Swaps in an antibody against an actinomycete transferase

The target is a transferase from Actinomycetes, possibly one domain of it. The binder is an antibody Fv with a heavy chain (HC) and a light chain (LC), each numbered sequentially from its first residue.

Target: MARRRKPYIEIEEVPGKPLRYWPHQLGGGLVAEGALVDPLAFVHESAYVDPGARVLRGARVSSGSWVAEDAFVDEDAVVGTNSCVGRGSRLGRGARLGMRAILGDRVRVADFHTVDADVRVPAGAVLGEQVDPTPAAPVSTSPQRASASAKKVSAPAQAVTAPAKSASAPAKELDRSAA

Starting design, which is the first current lead: VH: EVQLVESGGGLIQPGGSLRLSCVVSGFLVRRYEMSWIRQAPGKGLEWVSVIFTLGEIEYADSVKGRFTISRDSSQNTLYLQMNSLRAEDTAVYYCARGSPSSNAWGQGTLVTVSS VL: DIQMTQSPSPLSASVGDRVTITCQASQDISYLLNWYQQKPGKAPKLLIHDATTLRAGVPSRFSGSGSGTDFTFTISSLQPEDIATYYCQQSYSTRTTFGGGTKVEIK

Predicted starting complex, target first:
Amino acid sequence: MARRRKPYIEIEEVPGKPLRYWPHQLGGGLVAEGALVDPLAFVHESAYVDPGARVLRGARVSSGSWVAEDAFVDEDAVVGTNSCVGRGSRLGRGARLGMRAILGDRVRVADFHTVDADVRVPAGAVLGEQVDPTPAAPVSTSPQRASASAKKVSAPAQAVTAPAKSASAPAKELDRSAA
Amino acid sequence: EVQLVESGGGLIQPGGSLRLSCVVSGFLVRRYEMSWIRQAPGKGLEWVSVIFTLGEIEYADSVKGRFTISRDSSQNTLYLQMNSLRAEDTAVYYCARGSPSSNAWGQGTLVTVSS
Amino acid sequence: DIQMTQSPSPLSASVGDRVTITCQASQDISYLLNWYQQKPGKAPKLLIHDATTLRAGVPSRFSGSGSGTDFTFTISSLQPEDIATYYCQQSYSTRTTFGGGTKVEIK
């Protein structure tokens, strides 16, 4: 039998539960079965997009980053180097996730909001104002300013993708003394 | 395949304590939002507690201060320590993985608090 | 906490009927609303997440709609196997809450 290399990669973190990833045309990044990544989105070859996640056109998923299960990366948003969009989290249109930033579960980042590098955002947080700005033309290609190399927490999470109608900040956010 | 198996339920007097366990397989407990949800006989579903991927924890007001959620990655197990139990804590307790595309529930374990 | 009000509380319908269940949140929860089906003696099963998205393997007769505070769950043609209690759940808050449930019975 002639064996051909499979067009997908299987990753098995739990025995007997392989997850298939397919290389994305633009950038070569690994897109899981059940994820929806627009052909015009860029996913770096060292990045992962998990099942149920959605990455819309013009978005950029940078090197070493992880778009967890059911996360939503809106048009022209930038997922910074070595950062993580947590399970079920939403990164709004043109929003920017700084390098090594980690979004917890079900975080919502407003359109055009920038999350600073090295920030760990707790679950359920709502960042930025949920507004309806109408930029003349998106010039979302500017990369985040480089931060110092940081210890990255690989936080593979899986969550369901949903376009969220923006809402007021959630009632619950852990009280953080440090910033 | 994904499985969640709760255990540790039983009959206990008011003021007593129980520890519920949820042994999971097919996924790593630390990688998912994990919840306890309960259902009193003939009643609806009531959320009890959640532990998020990064370790944040929330409790329902009705159990806060009496119940403690935790997880043990080496045993791939979620726990609910229930102290100062009351009759209104009588319910089937479910362990659930909270991800909508991969949402999964155990079959539940019954806790009866009765004198 | 966000209160979820579900109606009707019990519901009887005939096979083939269109069944509609509503869920109202005490505040705007965007689209972050899920629908569960629970059959007697069984754990709940997620059917619809984020208001409108059917989970894989869920029959197309099930649908959801709405946003903000008002949400609707519809069974377009009730089947005998759809006898169950249905719950809505908001996932907007880290402190999730469920509606009171709607028991659907066949006349």
């Amino acid at each position: 039998m002639a064996r051909r290399r499979k067009p997908y990669i299987e990753i098995e973190e739990v025995p007997g539960k392989p997850l298939r990833y397919w290389p994305h045309q633009l950038g070569g990044g690994l897109v899981a079965e059940g994820a929806l990544v627009d052909p015009l989105a860029f996913v770096h070859e060292s990045a992962y997009v998990d099942p149920g996640a959605r990455v819309l056109r013009g978005a950029r998923v940078s090197s070493g980053s992880w778009v967890a299960e059911d996360a939503f990366v809106d048009e022209d948003a930038v997922v910074g180097t070595n950062s993580c969009v947590g399970r079920g989290s939403r990164l709004g249109r043109g929003a920017r996730l700084g390098m090594r930033a980690i979004l917890g579960d079900r975080v919502r980042v407003a359109d055009f909001h920038t999350v600073d590098a090295d920030v760990r955002v707790p679950a359920g947080a709502v960042l930025g104002e949920q507004v309806d700005p109408t930029p003349a033309a998106p010039v979302s290609t500017s990369p985040q300013r480089a931060s110092a190399s940081a210890k990255k927490v690989s936080a593979p999470a899986q969550a369901v993708t949903a376009p969220a109608k923006s809402a007021s900040a959630p009632a619950k956010e852990l009280d953080r003394s440090a910033a | 395949e994904v499985q969640l198996v709760e255990s540790g339920g039983g009959l206990i007097q008011p003021g007593g304590s129980l520890r519920l366990s949820c042994v999971v397989s097919g996924f790593l407990v630390r990688r998912y939002e994990m919840s306890w949800i309960r259902q009193a006989p003939g009643k609806g579903l009531e959320w009890v507690s959640v532990i998020f991927t990064l370790g944040e924890i929330e409790y329902a007001d009705s159990v806060k201060g009496r119940f403690t959620i935790s997880r043990d990655s080496s045993q791939n197990t979620l726990y609910l320590q229930m102290n100062s139990l009351r009759a209104e804590d009588t319910a089937v307790y479910y362990c659930a993985r909270g991800s909508p595309s991969s949402n999964a529930w155990g079959q539940g374990t019954l806790v009866t608090v009765s004198s | 906490d966000i209160q979820m009000t579900q109606s009707p509380s019990p519901l009887s319908a005939s096979v083939g009927d269109r069944v509609t269940i509503t869920c109202q949140a005490s505040q705007d929860i965007s689209y972050l609303l899920n629908w569960y089906q629970q059959k007697p003696g069984k754990a709940p099963k997620l059917l619809i997440h984020d208001a409108t998205t059917l989970r894989a393997g869920v029959p197309s007769r099930f649908s959801g709609s709405g946003s903000g505070t008002d949400f609707t769950f519809t069974i377009s043609s009730l089947q005998p196997e759809d006898i169950a209690t249905y719950y809505c759940q908001q996932s907007y808050s880290t402190r999730t809450t469920f509606g009171g449930g709607t028991k659907v019975e066949i006349k």

Computation alone supplies both the structures and the verdicts on whether a swap strengthens, weakens or preserves binding; nothing here was measured.

Mutant 1. Three swaps go into LC: S30D and Y31D in the first binding loop (CDR-L1), and T94V in the third (CDR-L3). Two acids replace neutral residues, and a hydroxyl gives way to a methyl. Does the target welcome them?
Result: this mutant scores far below the starting design, which stays the current lead. Before the swaps, LC S30 and Y31 have no steady contact with the target, and T94 only grazes target R106, A123 and G124. Afterward the model offers no pose it trusts, so new contacts can't be read. The old contacts don't explain so large a drop, and the three swaps can't be separated.

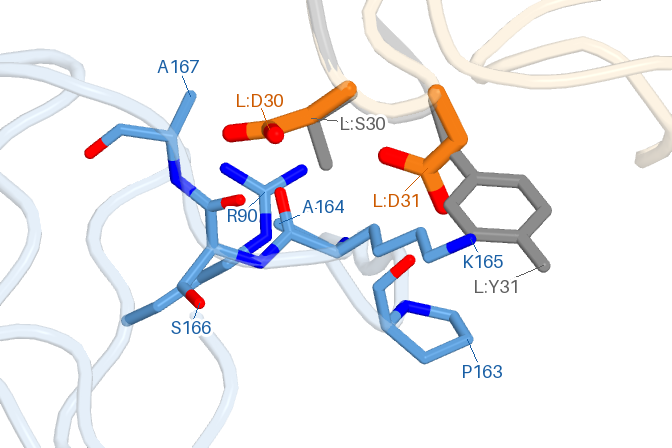
LC S30D and Y31D laid onto the earlier pose, near target R90 and A164, with the old side chains gray, the new ones orange and the target's residues blue. Here and below, any dashes link polar atoms that lie close in one sampled model; the text counts only contacts that most of the models share.

Mutant 2. Here HC changes at three places: Y32H in the first loop (CDR-H1), and F52I and E58T in the second (CDR-H2). Can a smaller ring and a branched aliphatic chain stand in for two large aromatics?
Result: the trio is predicted to be highly damaging, and none of it is kept. In the current lead, HC Y32 lies against target R87, F52 packs against target D105, R106 and A123, and E58 has no steady contact. The mutant's placement is too uncertain to show replacements. Loss of aromatic surface at 32 and 52 is a plausible cause, though no swap is tested alone.

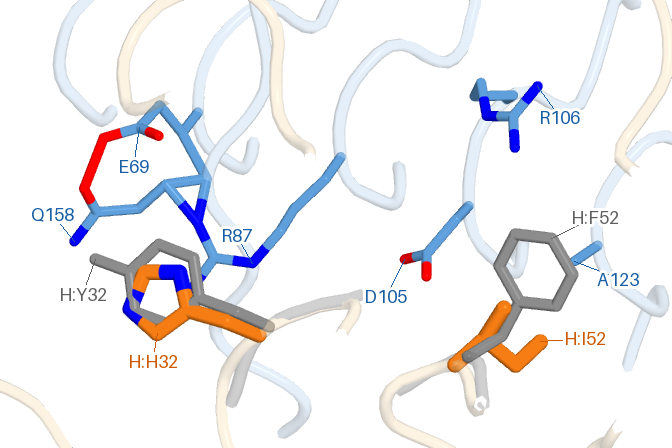
HC Y32H and F52I laid onto the earlier pose, near target R87, D105, R106 and A123.

Mutant 3. A single swap, HC R30S in CDR-H1, trades a long, positively charged side chain for a short, neutral one. What does removing that charge do?
Result: predicted binding is stronger, and R30S is carried forward in the new current lead. Neither HC R30 nor S30 has a steady contact with the target, although the whole pose shifts a little. The contacts therefore don't say why the swap helps, only that the arginine isn't needed here.

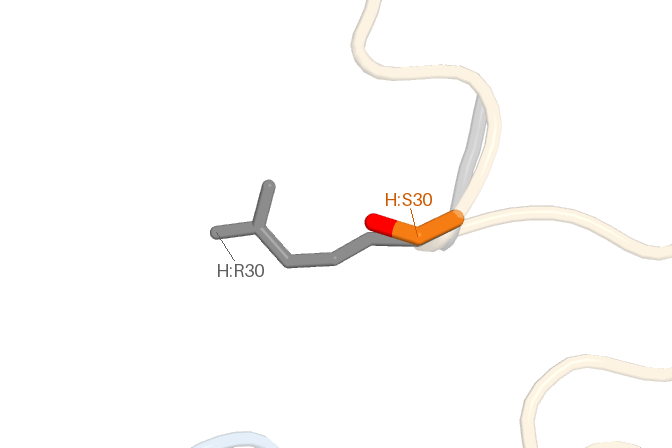
HC R30S, with the old binder laid onto the new pose and no target residue close enough to be drawn.

Mutant 4. CDR-H1 takes three swaps at once: G26N, L28I and Y32R. One adds a polar side chain, one reshapes an aliphatic chain, and one replaces an aromatic with a positive charge. How does the loop cope?
Result: the model rates this mutant much less likely to bind, so the current lead stands. There, HC G26 only brushes target V14 and K17, L28 packs against target E13 and V14, and Y32 rests on target R87. No dependable pose emerges for the mutant. Losing the tyrosine ring beside R87 may contribute, but the swaps came together and the blame can't be assigned.

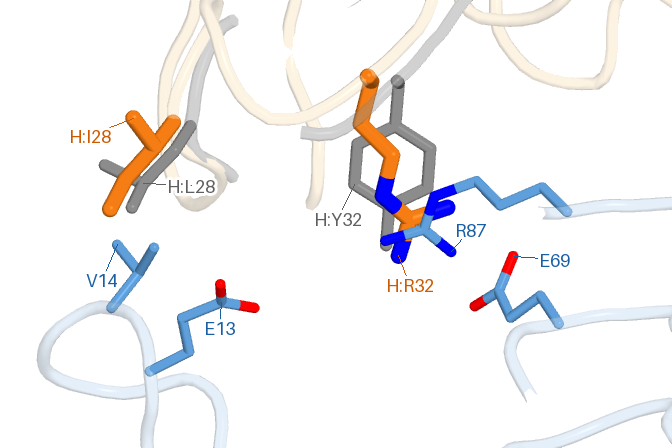
HC L28I and Y32R laid onto the earlier pose, near target E13, V14 and R87.

Mutant 5. This one spreads its swaps over both chains: HC Y32I in CDR-H1, HC S101D in the third heavy loop (CDR-H3), and LC S91L in CDR-L3. Can an acid at HC 101 and more aliphatic bulk elsewhere serve the interface?
Result: the combination is computed to be strongly unfavorable and is dropped. In the current lead, HC S101 hydrogen bonds to target D70, partly through its backbone, while LC S91 makes a backbone hydrogen bond to target R106 and HC Y32 packs on R87. What replaces these contacts can't be read with confidence. One likely problem is that D101 would set a negative charge near the negative D70, but the other two swaps may matter as much.

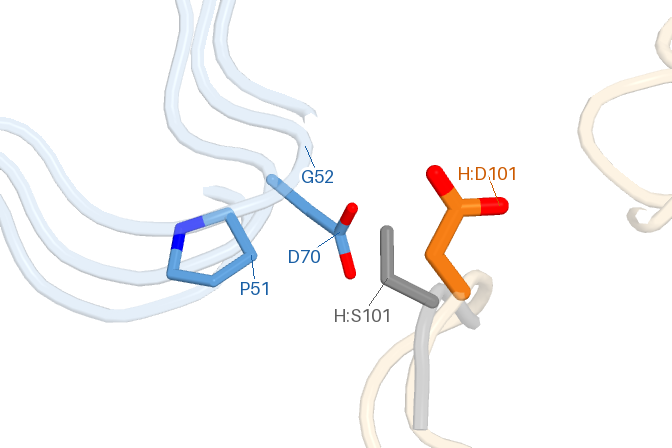
HC S101D laid onto the earlier pose, near target P51, G52 and D70.

Mutant 6. Again both chains change: HC L28Y in CDR-H1, HC S101W in CDR-H3, and LC D28R in CDR-L1. Two positions gain large aromatics, and one flips from negative to positive. Is there room for them?
Result: the set is predicted to be advantageous, and all three swaps are carried forward in the new current lead. HC Y28 still packs against target E13 and V14, as L28 did. HC W101 keeps the backbone hydrogen bond to target D70 and now also covers target G34, P51, G52 and E69. LC position 28 has no steady contact before or after. The tryptophan's added surface is the clearest gain and a reasonable explanation, but the pose also shifts, and no mutant isolates its share.

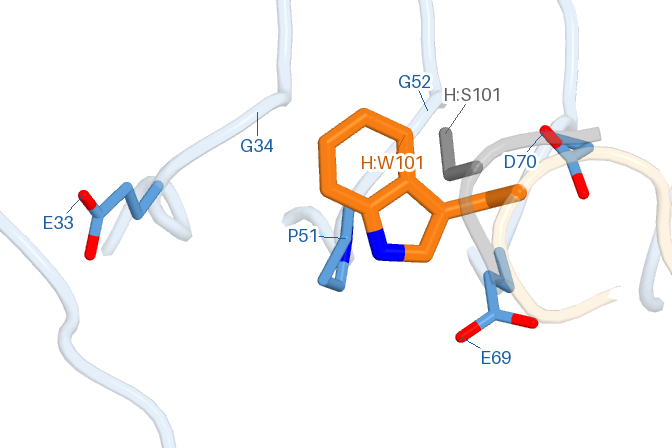
HC S101W beside target G34, P51, G52, E69 and D70.

Mutant 7. HC F52T in CDR-H2 joins LC L32E in CDR-L1 and LC D50N in the second light loop (CDR-L2). Can the interface trade apolar side chains for polar ones, and an acid for its neutral amide?
Result: this mutant scores far below the current lead, which is unchanged. In that lead, HC F52 packs on target D105, R106 and A123, and LC L32 on target R108. LC D50 has no steady contact, although in the starting design it forms a salt bridge with target R90. The mutant has no reliable pose. Threonine's much smaller surface at HC 52 could be part of the trouble, but the effects of the three swaps are mixed.

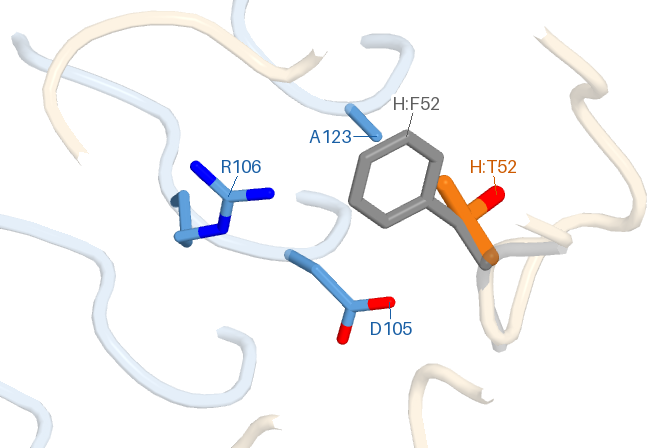
HC F52T laid onto the earlier pose, near target D105, R106 and A123.

Mutant 8. Only LC Y31K in CDR-L1 changes, putting a flexible, positively charged chain where an aromatic was. Will lysine do tyrosine's job?
Result: predicted binding is far weaker, and tyrosine stays. In the current lead, LC Y31 both hydrogen bonds to target R90 and packs against it. With K31 the model can't settle on a believable arrangement. Since this swap stands alone, the loss belongs to it; lysine has neither tyrosine's ring nor its hydroxyl, which probably matters here.

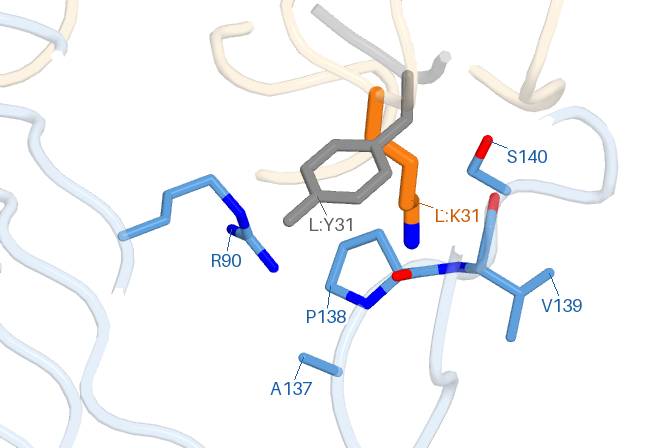
LC Y31K laid onto the earlier pose, near target R90 and P138.

Mutant 9. Another lone swap, HC E56L in CDR-H2, exchanges a charged side chain for an oily one of similar size. Does the spot prefer grease?
Result: by the model, this mutant is much less likely to bind, and it is not kept. HC E56 packs against target P122 and A123, and its side chain hydrogen bonds to the backbone of A123. L56 merely skims target R106, in a different pose. Leucine's side chain can't form hydrogen bonds, so losing that polar contact is a likely reason.

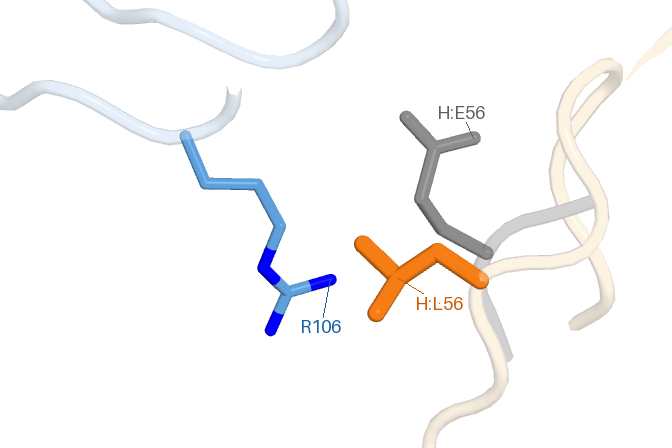
HC E56L, with the old binder laid onto the new pose, near target R106.

Mutant 10. LC S93N in CDR-L3 keeps a polar side chain but makes it larger. Is polarity enough?
Result: the swap is computed to be unfavorable, clearly though not drastically, so serine remains. LC S93 makes a backbone hydrogen bond to target R106, whereas N93 has no steady contact and the pose is different. Because the lost bond came from the backbone, the change in placement matters more than the loss of serine's hydroxyl; asparagine's extra size may be what disturbs it.

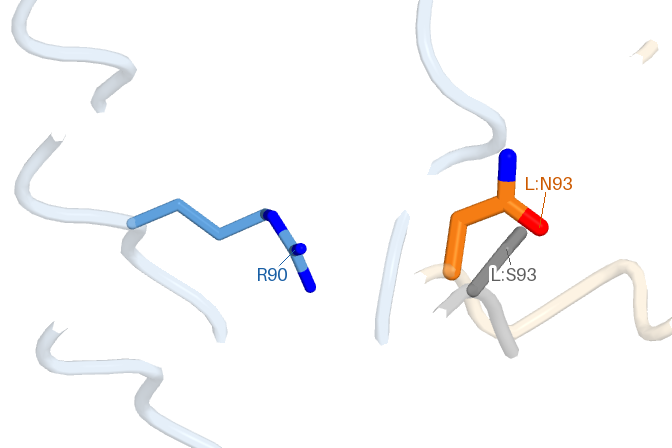
LC S93N, with the old binder laid onto the new pose, near target R90.

Mutant 11. Three aromatic positions change together: HC Y32Q in CDR-H1, HC F52Y in CDR-H2 and LC Y31V in CDR-L1. The phenylalanine gains only a hydroxyl, while the two tyrosines lose their rings. How much of this can the interface absorb?
Result: the mutant is predicted to be severely damaging, and the current lead holds. It gives up HC Y32 on target R87, HC F52 on target D105, R106 and A123, and the packing and hydrogen bond of LC Y31 at target R90. No trustworthy pose shows what follows. Loss of the two tyrosine rings is a sensible suspect; whether F52Y does harm by itself remains open.

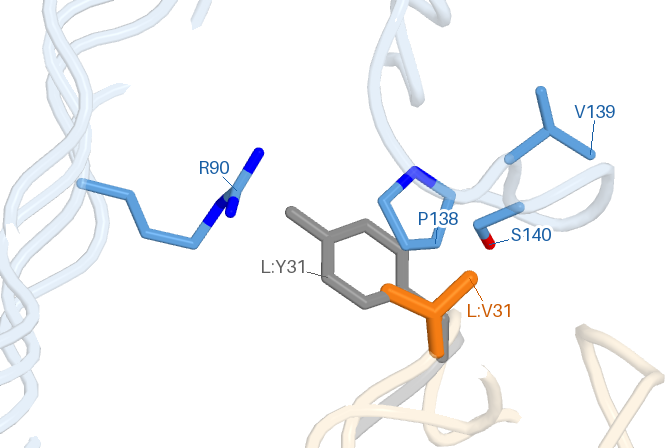
LC Y31V laid onto the earlier pose, near target R90 and P138.

Mutant 12. LC R28Y in CDR-L1 stands alone, replacing a positive charge with an aromatic that can still hydrogen bond. Does the ring find a partner?
Result: it does, yet the mutant scores below the current lead, and R28 is kept. LC R28 has no steady contact, while Y28 gains a hydrogen bond to target E75. The pose shifts, however, and HC L54 loses its packing on target R120. That distant loss may outweigh the new bond, a reminder that an added contact isn't always a net gain.

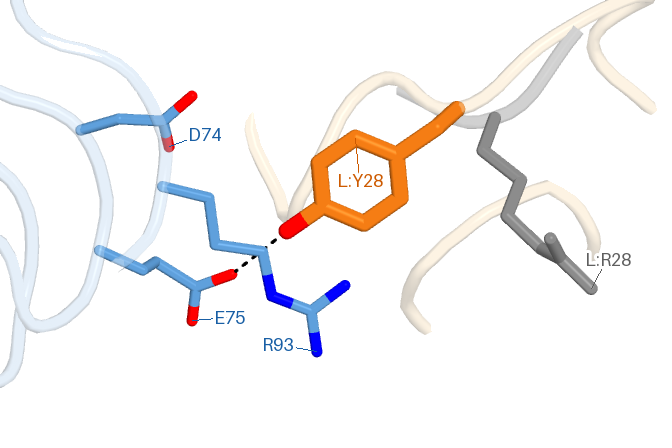
LC R28Y, with the old binder laid onto the new pose, near target D74, E75 and R93.

Mutant 13. HC T53S and E56L in CDR-H2 are combined with LC R28Y in CDR-L1. Do these swaps work better in company?
Result: predicted binding is much weaker than the current lead's, and nothing is carried forward. HC T53 hydrogen bonds to target D105, partly through its backbone, and E56 holds target P122 and A123. The mutant's own contacts are too uncertain to interpret. E56L alone is already predicted to be very harmful, and R28Y alone is unfavorable, so the result says little about T53S.

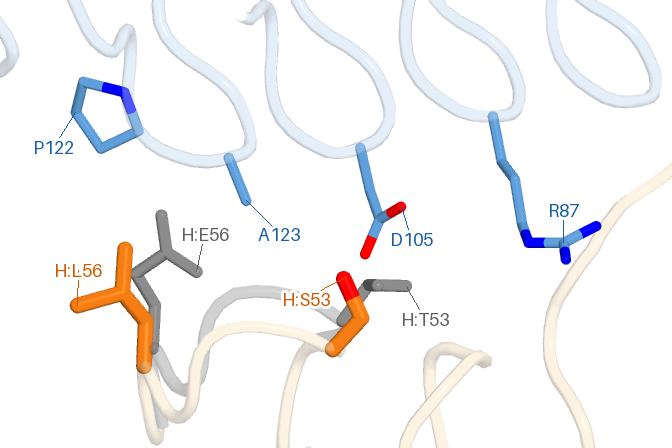
HC T53S and E56L laid onto the earlier pose, near target D105, P122 and A123.

Mutant 14. HC F52L and L54F in CDR-H2 move the aromatic from one position to the other, while LC Y92A in CDR-L3 removes a ring. Does it matter where the aromatic sits?
Result: the mutant is far less likely to bind, by the model, and the current lead remains. There, HC F52 packs on target D105, R106 and A123, HC L54 on target G104 and R120, and LC Y92 on target R108, with a backbone hydrogen bond to R108 as well. The new arrangement can't be placed reliably. Lost aromatic surface at HC 52 and LC 92 is a fair guess, but the swaps aren't separated.

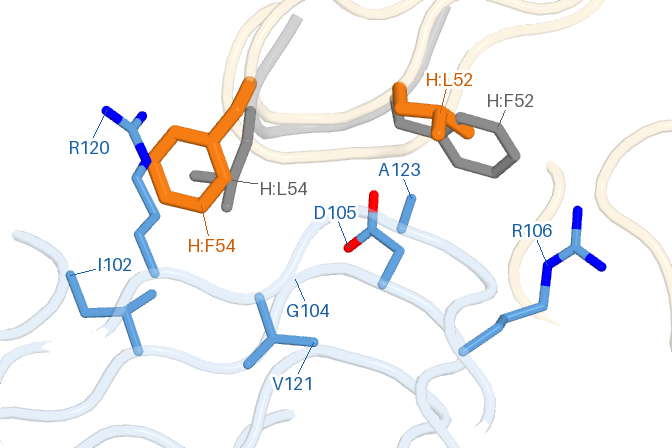
HC F52L and L54F laid onto the earlier pose, near target G104, D105, R106, R120 and A123.

The overall best is therefore the lead from mutant 6: the starting design plus HC L28Y, R30S and S101W and LC D28R. Its predicted binding is far stronger than the start's.

Final design: VH: EVQLVESGGGLIQPGGSLRLSCVVSGFYVSRYEMSWIRQAPGKGLEWVSVIFTLGEIEYADSVKGRFTISRDSSQNTLYLQMNSLRAEDTAVYYCARGSPWSNAWGQGTLVTVSS VL: DIQMTQSPSPLSASVGDRVTITCQASQRISYLLNWYQQKPGKAPKLLIHDATTLRAGVPSRFSGSGSGTDFTFTISSLQPEDIATYYCQQSYSTRTTFGGGTKVEIK

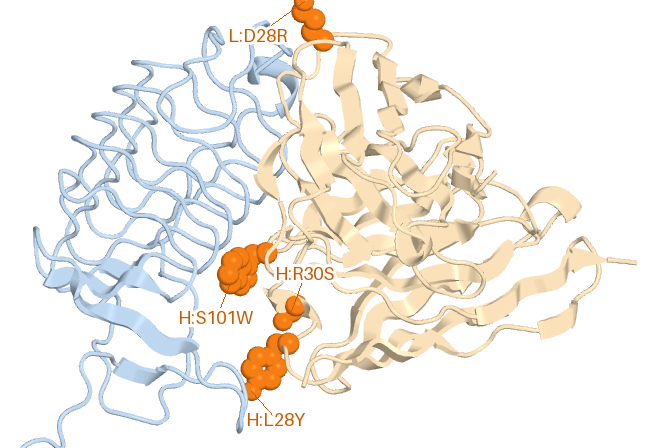
The whole final complex, with the target pale blue, the binder pale orange, and the side chains that differ from the start as orange spheres.

What this target wants from a binder, as far as the predictions go, is a few well-placed aromatics among precise polar contacts. The firmest lessons come from lone swaps: they favor tyrosine at LC 31 against target R90, glutamate at HC 56 beside P122 and A123, small serine at LC 93 near R106, and arginine rather than tyrosine at LC 28. They also favor serine over arginine at HC 30, for reasons the contacts don't show.

Other lessons are more tentative. Every mutant that replaces HC Y32, on target R87, or HC F52, on D105, R106 and A123, fares far worse, but always with other swaps present. Keeping both aromatics is the cautious choice. At HC 101, tryptophan across G34, P51, G52 and E69 looks promising, while an acid near D70 looks risky. HC R31 and E33, which form salt bridges with target E13 and R106, were never changed, so their importance is only inferred.

The predictions advise against trading HC E56 for an oily side chain, LC Y31 for lysine, or a settled pose for one extra hydrogen bond.